The starting design is a nanobody (VHH) modelled against the ribonuclease P protein component of a Chloroflexota bacterium. Every structure here, and every gain, loss or neutral effect, is a computed estimate rather than a measurement.

Target: MNKQKKLLKTTDFNDVRKRGRSWSDRNLILVVAKRESFNSNEHTRIGFIVSKKIGNAVVRNKCKRRLRELLSKIEIAYGFDVVFICRKSMVASRYEEIQFSVISLLSRAQLIKSMATNVD

Starting nanobody: QVKLQQSGGGLVQPGGSLRLSCAASESNFSRQFFGWYRQAPGNQRELVATIGNKGITYYADSVKGRFTISRDNAKNTVYLQMNNLEPGDTAVYYCNLFGLGEKKQLRGYWGQGTQVTVSS

Structure prediction before any mutation:
């Protein structure tokens, strides 16, 4: 993760899923909750859920690695807890399809920084 | 710097059609993702449709089957064909460009907006 993003601890996943709103497509489910921190500069934390139904440990770790690599290239709004849940279709999807899913879901959730302001 | 110039829009009766255009001024258009958003008075800006660099599309449920997003990479232009328009489609429509910039950061750019009004 780059300096703007930190890992969400596994123990926090249930809380995010309870408090959060979700968006989905065929590859991913995105769950977003505003962090309960009072510091306006709090980094966004990101977690990944890859069910055993997706595949063996090698397949599951590959899915997580691909998502981490994509997210390292994306500037995301501060102050959120975010969980990506991998769906089975993601295993067979090409890189550009997963990239489209990540960007589209983050845009729908209004988490891409340029979406929140009319800058540039 | 990327500039997005929108055209199209206007006043139309229910059941009518309009085609919105959004021309991008610069480079790497074929590697970038585009979206159309709309904002009605008193509402937050909502995603209408997106199109990826390989032509994969997403549509909001409210416009699915009626709206079509497309792109012409030779003209650096993205389109939104809007058919069977309803009064609920009345809004300012914005095109939006997402892509990795020179520093491999995802950035978003907005067009100036165009009014679409559907009334009898």
């Amino acid at each position: 993760m780059n300096k703007q993003k930190k890992l969400l601890k596994t123990t926090d996943f249930n809380d995010v899923r309870k408090r959060g709103r979700s968006w989905s497509d065929r590859n991913l489910i995105l769950v977003v909750a505003k962090r309960e921190s009072f510091n306006s500069n709090e980094h966004t934390r990101i977690g990944f859920i890859v069910s055993k139904k997706i595949g063996n440990a090698v397949v599951r770790n590959k899915c997580k690695r691909r998502l981490r690599e994509l997210l390292s290239k994306i500037e995301i709004a501060y102050g959120f807890d975010v969980v990506f849940i991998c769906r089975k279709s993601m295993v067979a999807s090409r890189y550009e399809e997963i990239q489209f899913s990540v960007i589209s879901l983050l845009s729908r959730a209004q988490l891409i920084k340029s979406m929140a302001t009319n800058v540039d | 710097q990327v500039k997005l110039q929108q055209s199209g829009g206007g006043l139309v009766q229910p059941g009518g059609s309009l085609r919105l255009s959004c021309a991008a001024s610069e480079s790497n258009f074929s590697r970038q993702f585009f979206g159309w958003y709309r904002q009605a008075p008193g509402n937050q800006r909502e995603l209408v449709a997106t199109i990826g660099n390989k032509g994969i599309t997403y549509y909001a449920d409210s416009v699915k089957g009626r709206f079509t997003i497309s792109r012409d990479n030779a003209k650096n232009t993205v389109y939104l064909q809007m058919n069977n328009l309803e009064p609920g489609d009345t809004a300012v429509y914005y095109c939006n460009l997402f892509g990795l910039g020179e520093k491999k950061q995802l950035r978003g750019y907005w067009g100036q907006g165009t009014q679409v009004t559907v009334s009898s």

Numbering runs sequentially along each chain, not by an antibody scheme. The nanobody covers the target helix bearing Glu96, Phe100, Ile103 and Arg108, using Phe33 from CDR1, Leu47 from the framework, and Thr50, Lys54, Ile56 and Tyr58 from CDR2. CDR3 reaches the target's Lys73 and Ile74 on one side, and its Ile112, Met115 and Asp120 on the other. This design is the first lead, and each mutant is built on and compared with the current lead.

## Mutant 1

Gln105 in CDR3 only grazes the target's Lys73 and Glu75. What does p.Gln105Leu do?

Result: Predicted binding is improved, and this mutant becomes the current lead. Leu105 packs against both residues, and the binder's Arg107 gains contact with target Met115. Leucine probably suits the hydrocarbon stems of these charged side chains better than a polar amide does.

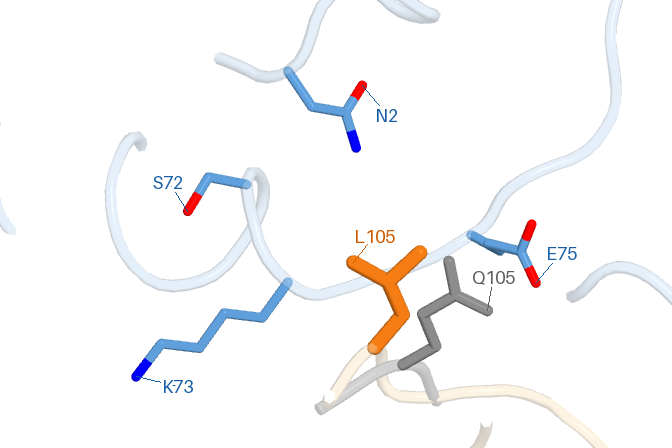
Close-up of p.Gln105Leu near target Lys73 and Glu75, with the old side chain gray, the new one orange and target residues blue. Here and below, any dashes link polar atoms that lie close in one sampled model; some don't hold up in repeat predictions, and the text doesn't count them.

## Mutant 2

Gly52 in CDR2 lightly touches target Phe100. How does p.Gly52Ser fare?

Result: The substitution is predicted to be deleterious, and no reliable binding arrangement emerges. There may be too little room beside Phe100 for a side chain, or the loop may need glycine's flexibility.

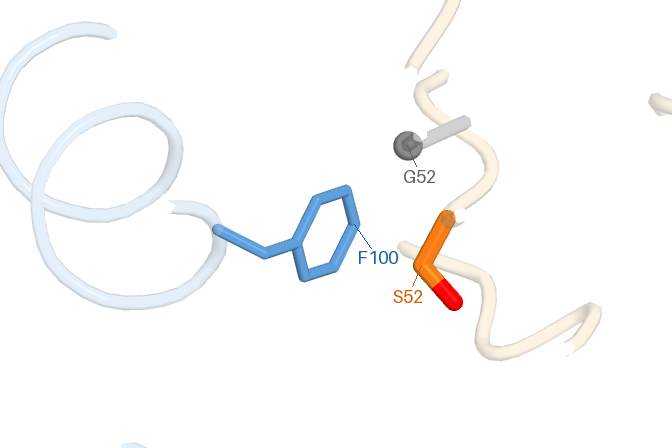
The p.Gly52Ser substitution beside target Phe100.

## Mutant 3

Phe33 in CDR1 rests on target Gln99, Phe100 and Ile103, and Leu105 on target Lys73 and Glu75. What follows from p.Phe33Gln + p.Leu105Ile?

Result: Predicted binding is essentially unchanged, so the lead stays. Gln33 still packs on Phe100 and Ile103 and adds a hydrogen bond to target Ser104, while Ile105 keeps leucine's partners. The binder's Arg107 loses target Met115. The new bond may offset the lost packing.

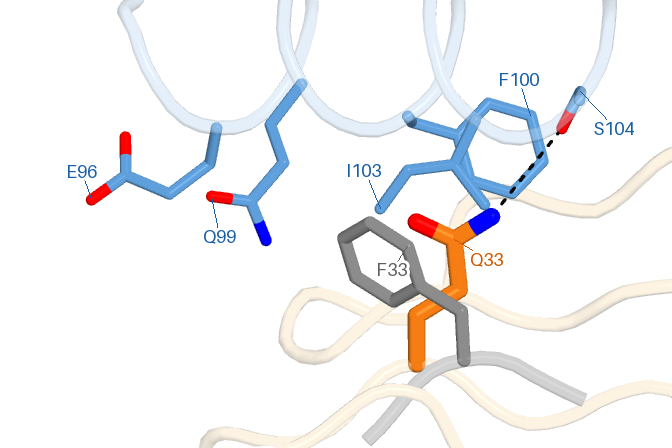
The p.Phe33Gln substitution among target Gln99, Phe100, Ile103 and Ser104.

## Mutant 4

Leu105 lies against target Lys73 and Glu75, and Gly108 in CDR3 forms a backbone hydrogen bond with target Met115. What is the effect of p.Leu105His + p.Gly108Asp?

Result: Predicted binding is sharply reduced, and the complex cannot be modelled with confidence. Aspartate could crowd the close backbone pairing, or histidine could pack less well than leucine.

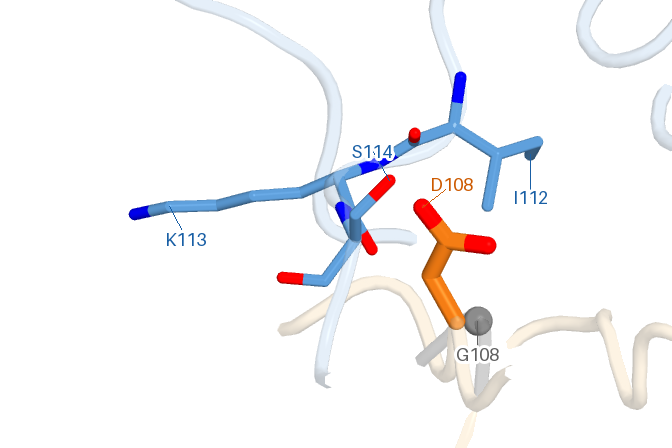
The p.Gly108Asp substitution overlaid on the lead's pose, near target Ile112, Lys113 and Ser114.

## Mutant 5

Gly52 sits at the edge of target Phe100. Arg107 in CDR3 packs on target Glu75 and Met115 and forms a salt bridge with Glu75. What happens with p.Gly52Phe + p.Arg107Val?

Result: The pair is predicted to be strongly deleterious, leaving the nanobody's placement uncertain. Valine cannot make the salt bridge, and phenylalanine adds bulk where even serine is disfavored, so both may contribute.

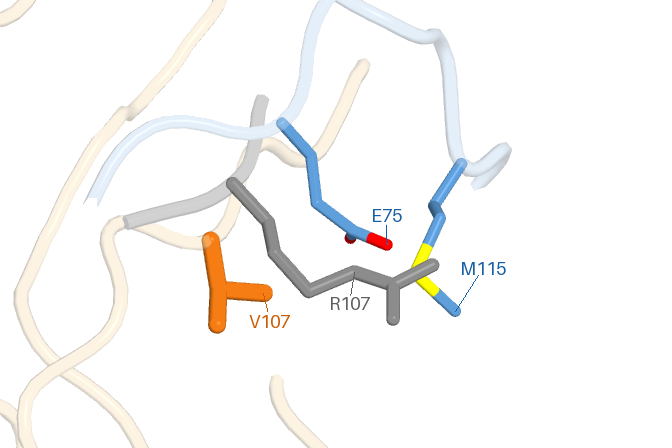
The p.Arg107Val substitution overlaid on the lead's pose, with target Glu75 and Met115.

## Mutant 6

Leu106 in CDR3 packs on target Ile74 and pairs its backbone with target Lys73 and Glu75, the residues Leu105 covers. Gly52 brushes target Phe100. How does p.Gly52Thr + p.Leu105Tyr + p.Leu106Gln compare?

Result: Predicted binding is greatly reduced, with no dependable model of the interface. Losing Gly52 is again a suspect, though replacing both leucines with more polar residues may add to the cost.

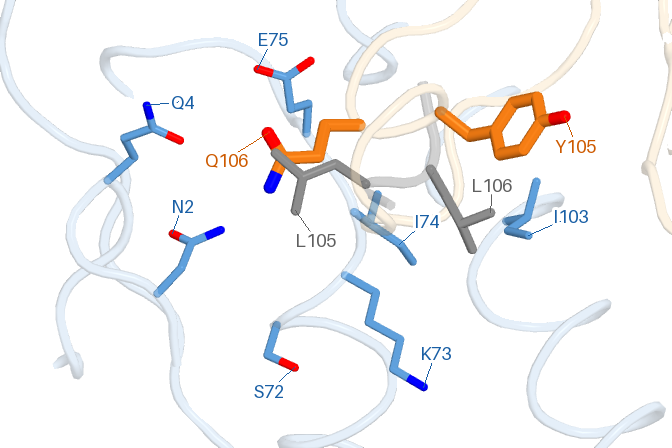
The p.Leu105Tyr + p.Leu106Gln substitutions overlaid on the lead's pose, near target Lys73, Ile74, Glu75 and Ile103.

## Mutant 7

Phe33 contacts target Gln99, Phe100 and Ile103, while Tyr109 in CDR3 leans on target Met115. What comes of p.Phe33Asn + p.Tyr109Phe?

Result: This combination is predicted to be highly deleterious, and it yields no trustworthy pose. Short, polar asparagine may leave the helix's hydrophobic patch poorly covered, although the loss of tyrosine's hydroxyl is not tested separately.

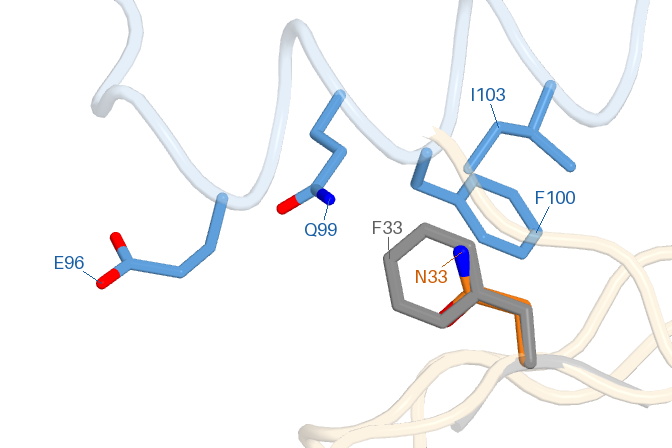
The p.Phe33Asn substitution overlaid on the lead's pose, facing target Gln99, Phe100 and Ile103.

## Mutant 8

Leu106 touches target Ile74 and makes backbone hydrogen bonds to target Lys73 and Glu75. What does p.Leu106Thr do alone?

Result: It is predicted to be about neutral and is not kept. Thr106 makes only faint contact with those three residues. The contacts do not explain why this costs so little.

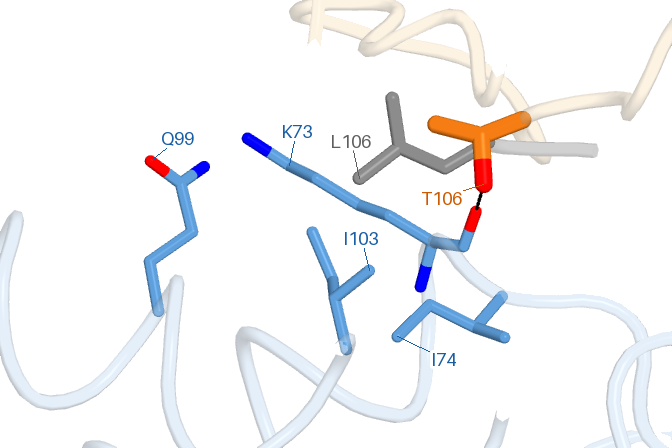
The p.Leu106Thr substitution near target Lys73, Ile74 and Ile103.

## Mutant 9

Phe33 covers target Gln99, Phe100 and Ile103, and Leu105 meets target Lys73 and Glu75. Where does p.Phe33Gln + p.Leu105Tyr land?

Result: Predicted binding is reduced, and the interface is too uncertain to describe. Only position 105 differs from the neutral mutant 3, which suggests that tyrosine's large ring fits there less well than isoleucine, at least alongside Gln33.

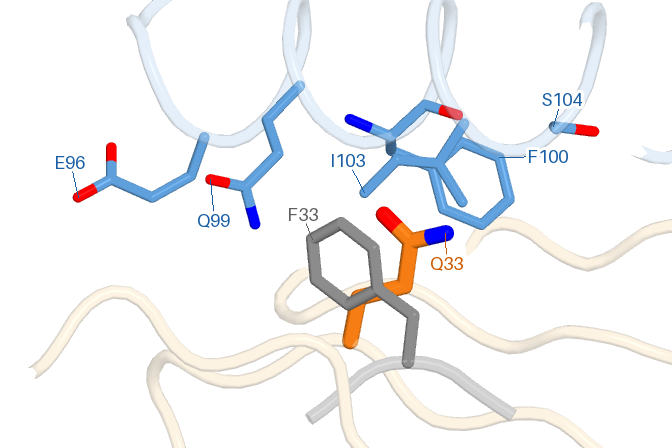
The p.Phe33Gln substitution with target Glu96, Gln99, Phe100, Ile103 and Ser104.

## Mutant 10

Tyr58 in CDR2 packs on target Arg108, and Leu105 on target Lys73 and Glu75. What is predicted for p.Tyr58Phe + p.Leu105Ala?

Result: Predicted binding is much reduced, and no convincing complex forms in the model. Alanine is probably too short to supply leucine's packing, and Tyr58's hydroxyl may also matter beside a charged arginine.

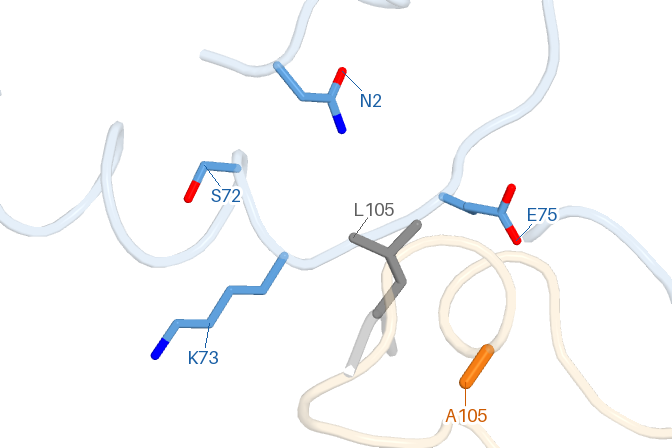
The p.Leu105Ala substitution overlaid on the lead's pose, near target Ser72, Lys73 and Glu75.

## Mutant 11

Phe33 and, marginally, Gly52 meet the target helix around Phe100, while Leu106 lies along target residues Lys73 to Glu75. How does p.Phe33Ile + p.Gly52Ser + p.Leu106Ala perform?

Result: The trio is predicted to be deleterious, and its binding mode is unclear. Ser52 is unfavorable by itself and could account for this, so little can be said about the other substitutions.

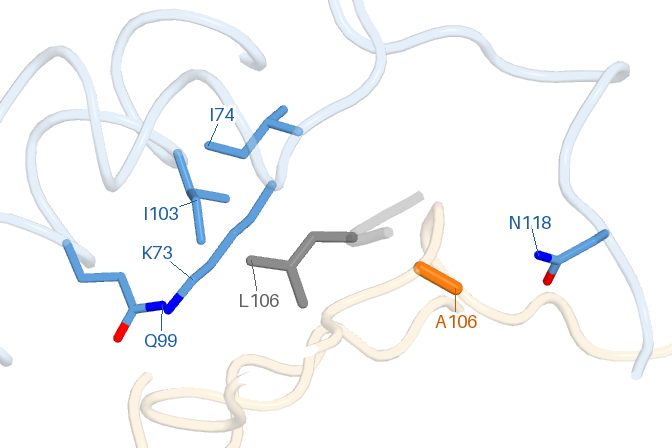
The p.Leu106Ala substitution near target Lys73, Ile74 and Ile103.

## Mutant 12

Phe98 in CDR3 packs on target Ile103 and Ile112, and Leu105 and Leu106 line the target's Lys73 to Glu75 stretch. What about p.Phe98Glu + p.Leu105Glu + p.Leu106Ile?

Result: Predicted binding is severely reduced, with no well-defined pose. The glutamates are the likeliest cause: one would bury a charge against two isoleucines, and the other could be repelled by target Glu75.

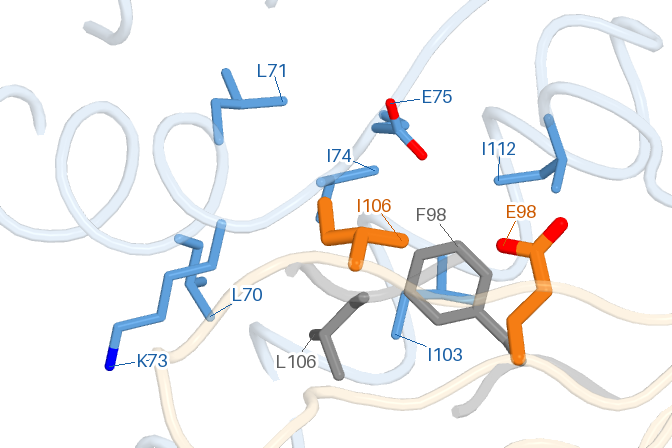
The p.Phe98Glu + p.Leu106Ile substitutions overlaid on the lead's pose, near target Ile74, Ile103 and Ile112.

## Mutant 13

Asn53 in CDR2 has no consistent contact with the target, and Tyr109 packs on target Met115. What does p.Asn53Tyr + p.Tyr109Phe bring?

Result: The pair is predicted to be roughly neutral, and the lead is retained. Tyr53 packs on target Glu96 and makes a backbone hydrogen bond to it, while Phe109 only skims Met115. Gain and loss may cancel. Phe109 being tolerated here points tentatively to Asn33 as the main problem in mutant 7.

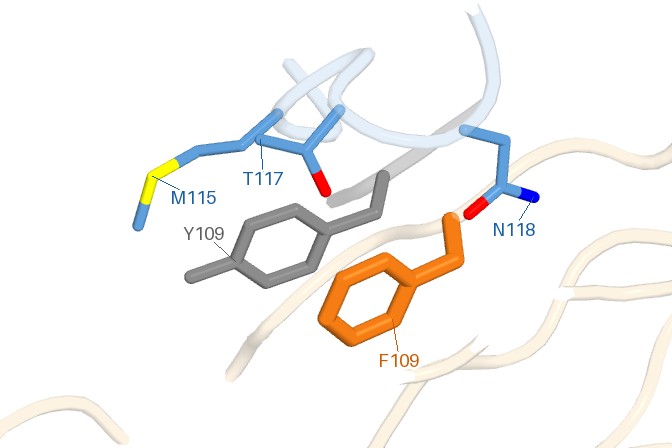
The p.Tyr109Phe substitution near target Met115, Thr117 and Asn118.

## Mutant 14

Neither Asn53 nor Lys104 in CDR3 steadily touches the target. Leu106 packs on target Ile74 and pairs its backbone with Lys73 and Glu75. What is the outcome of p.Asn53Pro + p.Lys104Arg + p.Leu106Ile?

Result: Predicted binding is greatly improved, and all three substitutions enter the current lead. Ile106 keeps leucine's contacts and also reaches target Ile103. The binder's Gly108 gains a backbone hydrogen bond with target Lys113, and its Tyr109 packs on target Thr117. Pro53 and Arg104 make no lasting contact. Isoleucine's branching may favor an extended backbone, and proline may stiffen CDR2, but no single substitution can be credited.

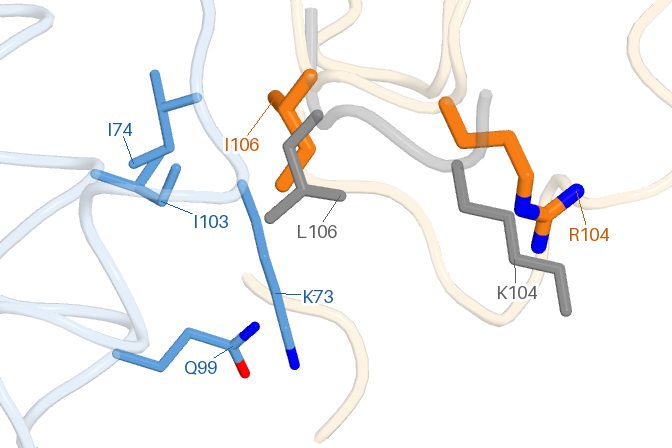
The p.Lys104Arg + p.Leu106Ile substitutions, with target Lys73, Ile74, Gln99 and Ile103.

## Mutant 15

Ile56 in CDR2 rests on target Glu97 and Phe100, while Glu102 in CDR3 has no regular target partner. How does p.Ile56Leu + p.Glu102Pro turn out?

Result: The pair is predicted to be beneficial and becomes the current lead. Leu56 touches the same two residues and Pro102 has no stable contact, so the contacts do not explain the gain. A closer leucine fit or a more rigid CDR3 is possible.

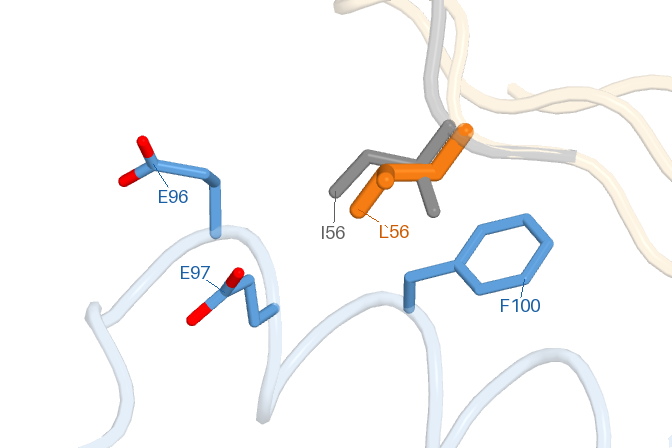
The p.Ile56Leu substitution beside target Glu96, Glu97 and Phe100.

## Mutant 16

Thr50 and Tyr58 pack on target Phe100, which Gly52 just reaches. Tyr58 also packs on and hydrogen-bonds to target Arg108. What does p.Thr50Trp + p.Gly52Ile + p.Tyr58Leu do?

Result: Predicted binding is markedly reduced, and the nanobody cannot be placed reliably. Two larger side chains probably crowd Phe100, and leucine cannot supply tyrosine's hydrogen bond. The lead stands.

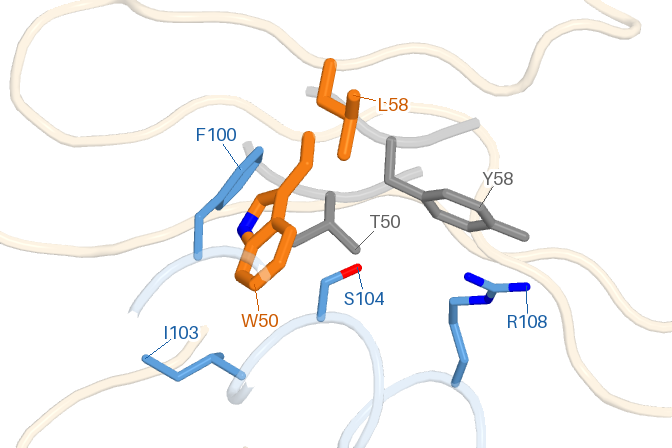
The p.Thr50Trp + p.Tyr58Leu substitutions near target Phe100, Ile103, Ser104 and Arg108.

## The final design

The best design overall is mutant 15, carrying p.Asn53Pro + p.Ile56Leu + p.Glu102Pro + p.Lys104Arg + p.Gln105Leu + p.Leu106Ile. Its predicted binding is greatly improved over the start, and its interface is modelled with confidence.

Final nanobody: QVKLQQSGGGLVQPGGSLRLSCAASESNFSRQFFGWYRQAPGNQRELVATIGPKGLTYYADSVKGRFTISRDNAKNTVYLQMNNLEPGDTAVYYCNLFGLGPKRLIRGYWGQGTQVTVSS

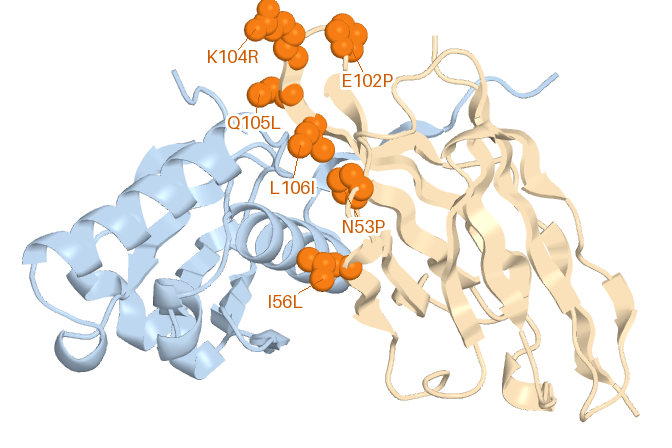
The whole final complex, with the target pale blue, the binder pale orange and side chains that differ from the start as orange spheres.

## What the target wants

On the target helix, the predictions favor close packing around Phe100 and Ile103. The binder supplies Phe33, a compact Thr50, Leu56 and Tyr58, whose hydrogen bond to target Arg108 complements its packing. Glycine is favored at binder position 52, since every mutant replacing it has reduced predicted binding. Hydrophobic Phe98 covers target Ser107 and Ile112.

Further along CDR3, the predictions favor aliphatic side chains and backbone pairing. The binder's Leu105 and Ile106 lie along target residues 73 to 75, and its Arg107 forms a salt bridge with target Glu75. Its Gly108 and framework Trp110 pair with the target backbone at Lys113, Met115 and Thr117, with Tyr109 packing alongside. The prolines at binder positions 53 and 102 arrive in beneficial combinations, though neither is tested alone.

The clearest thing to avoid is a side chain at binder position 52. Judging only from combined substitutions, the predictions also disfavor acidic residues at 98, 105 or 108, a ring or alanine at 105, asparagine at 33, bulk at 50, and the loss of Tyr58 or Arg107.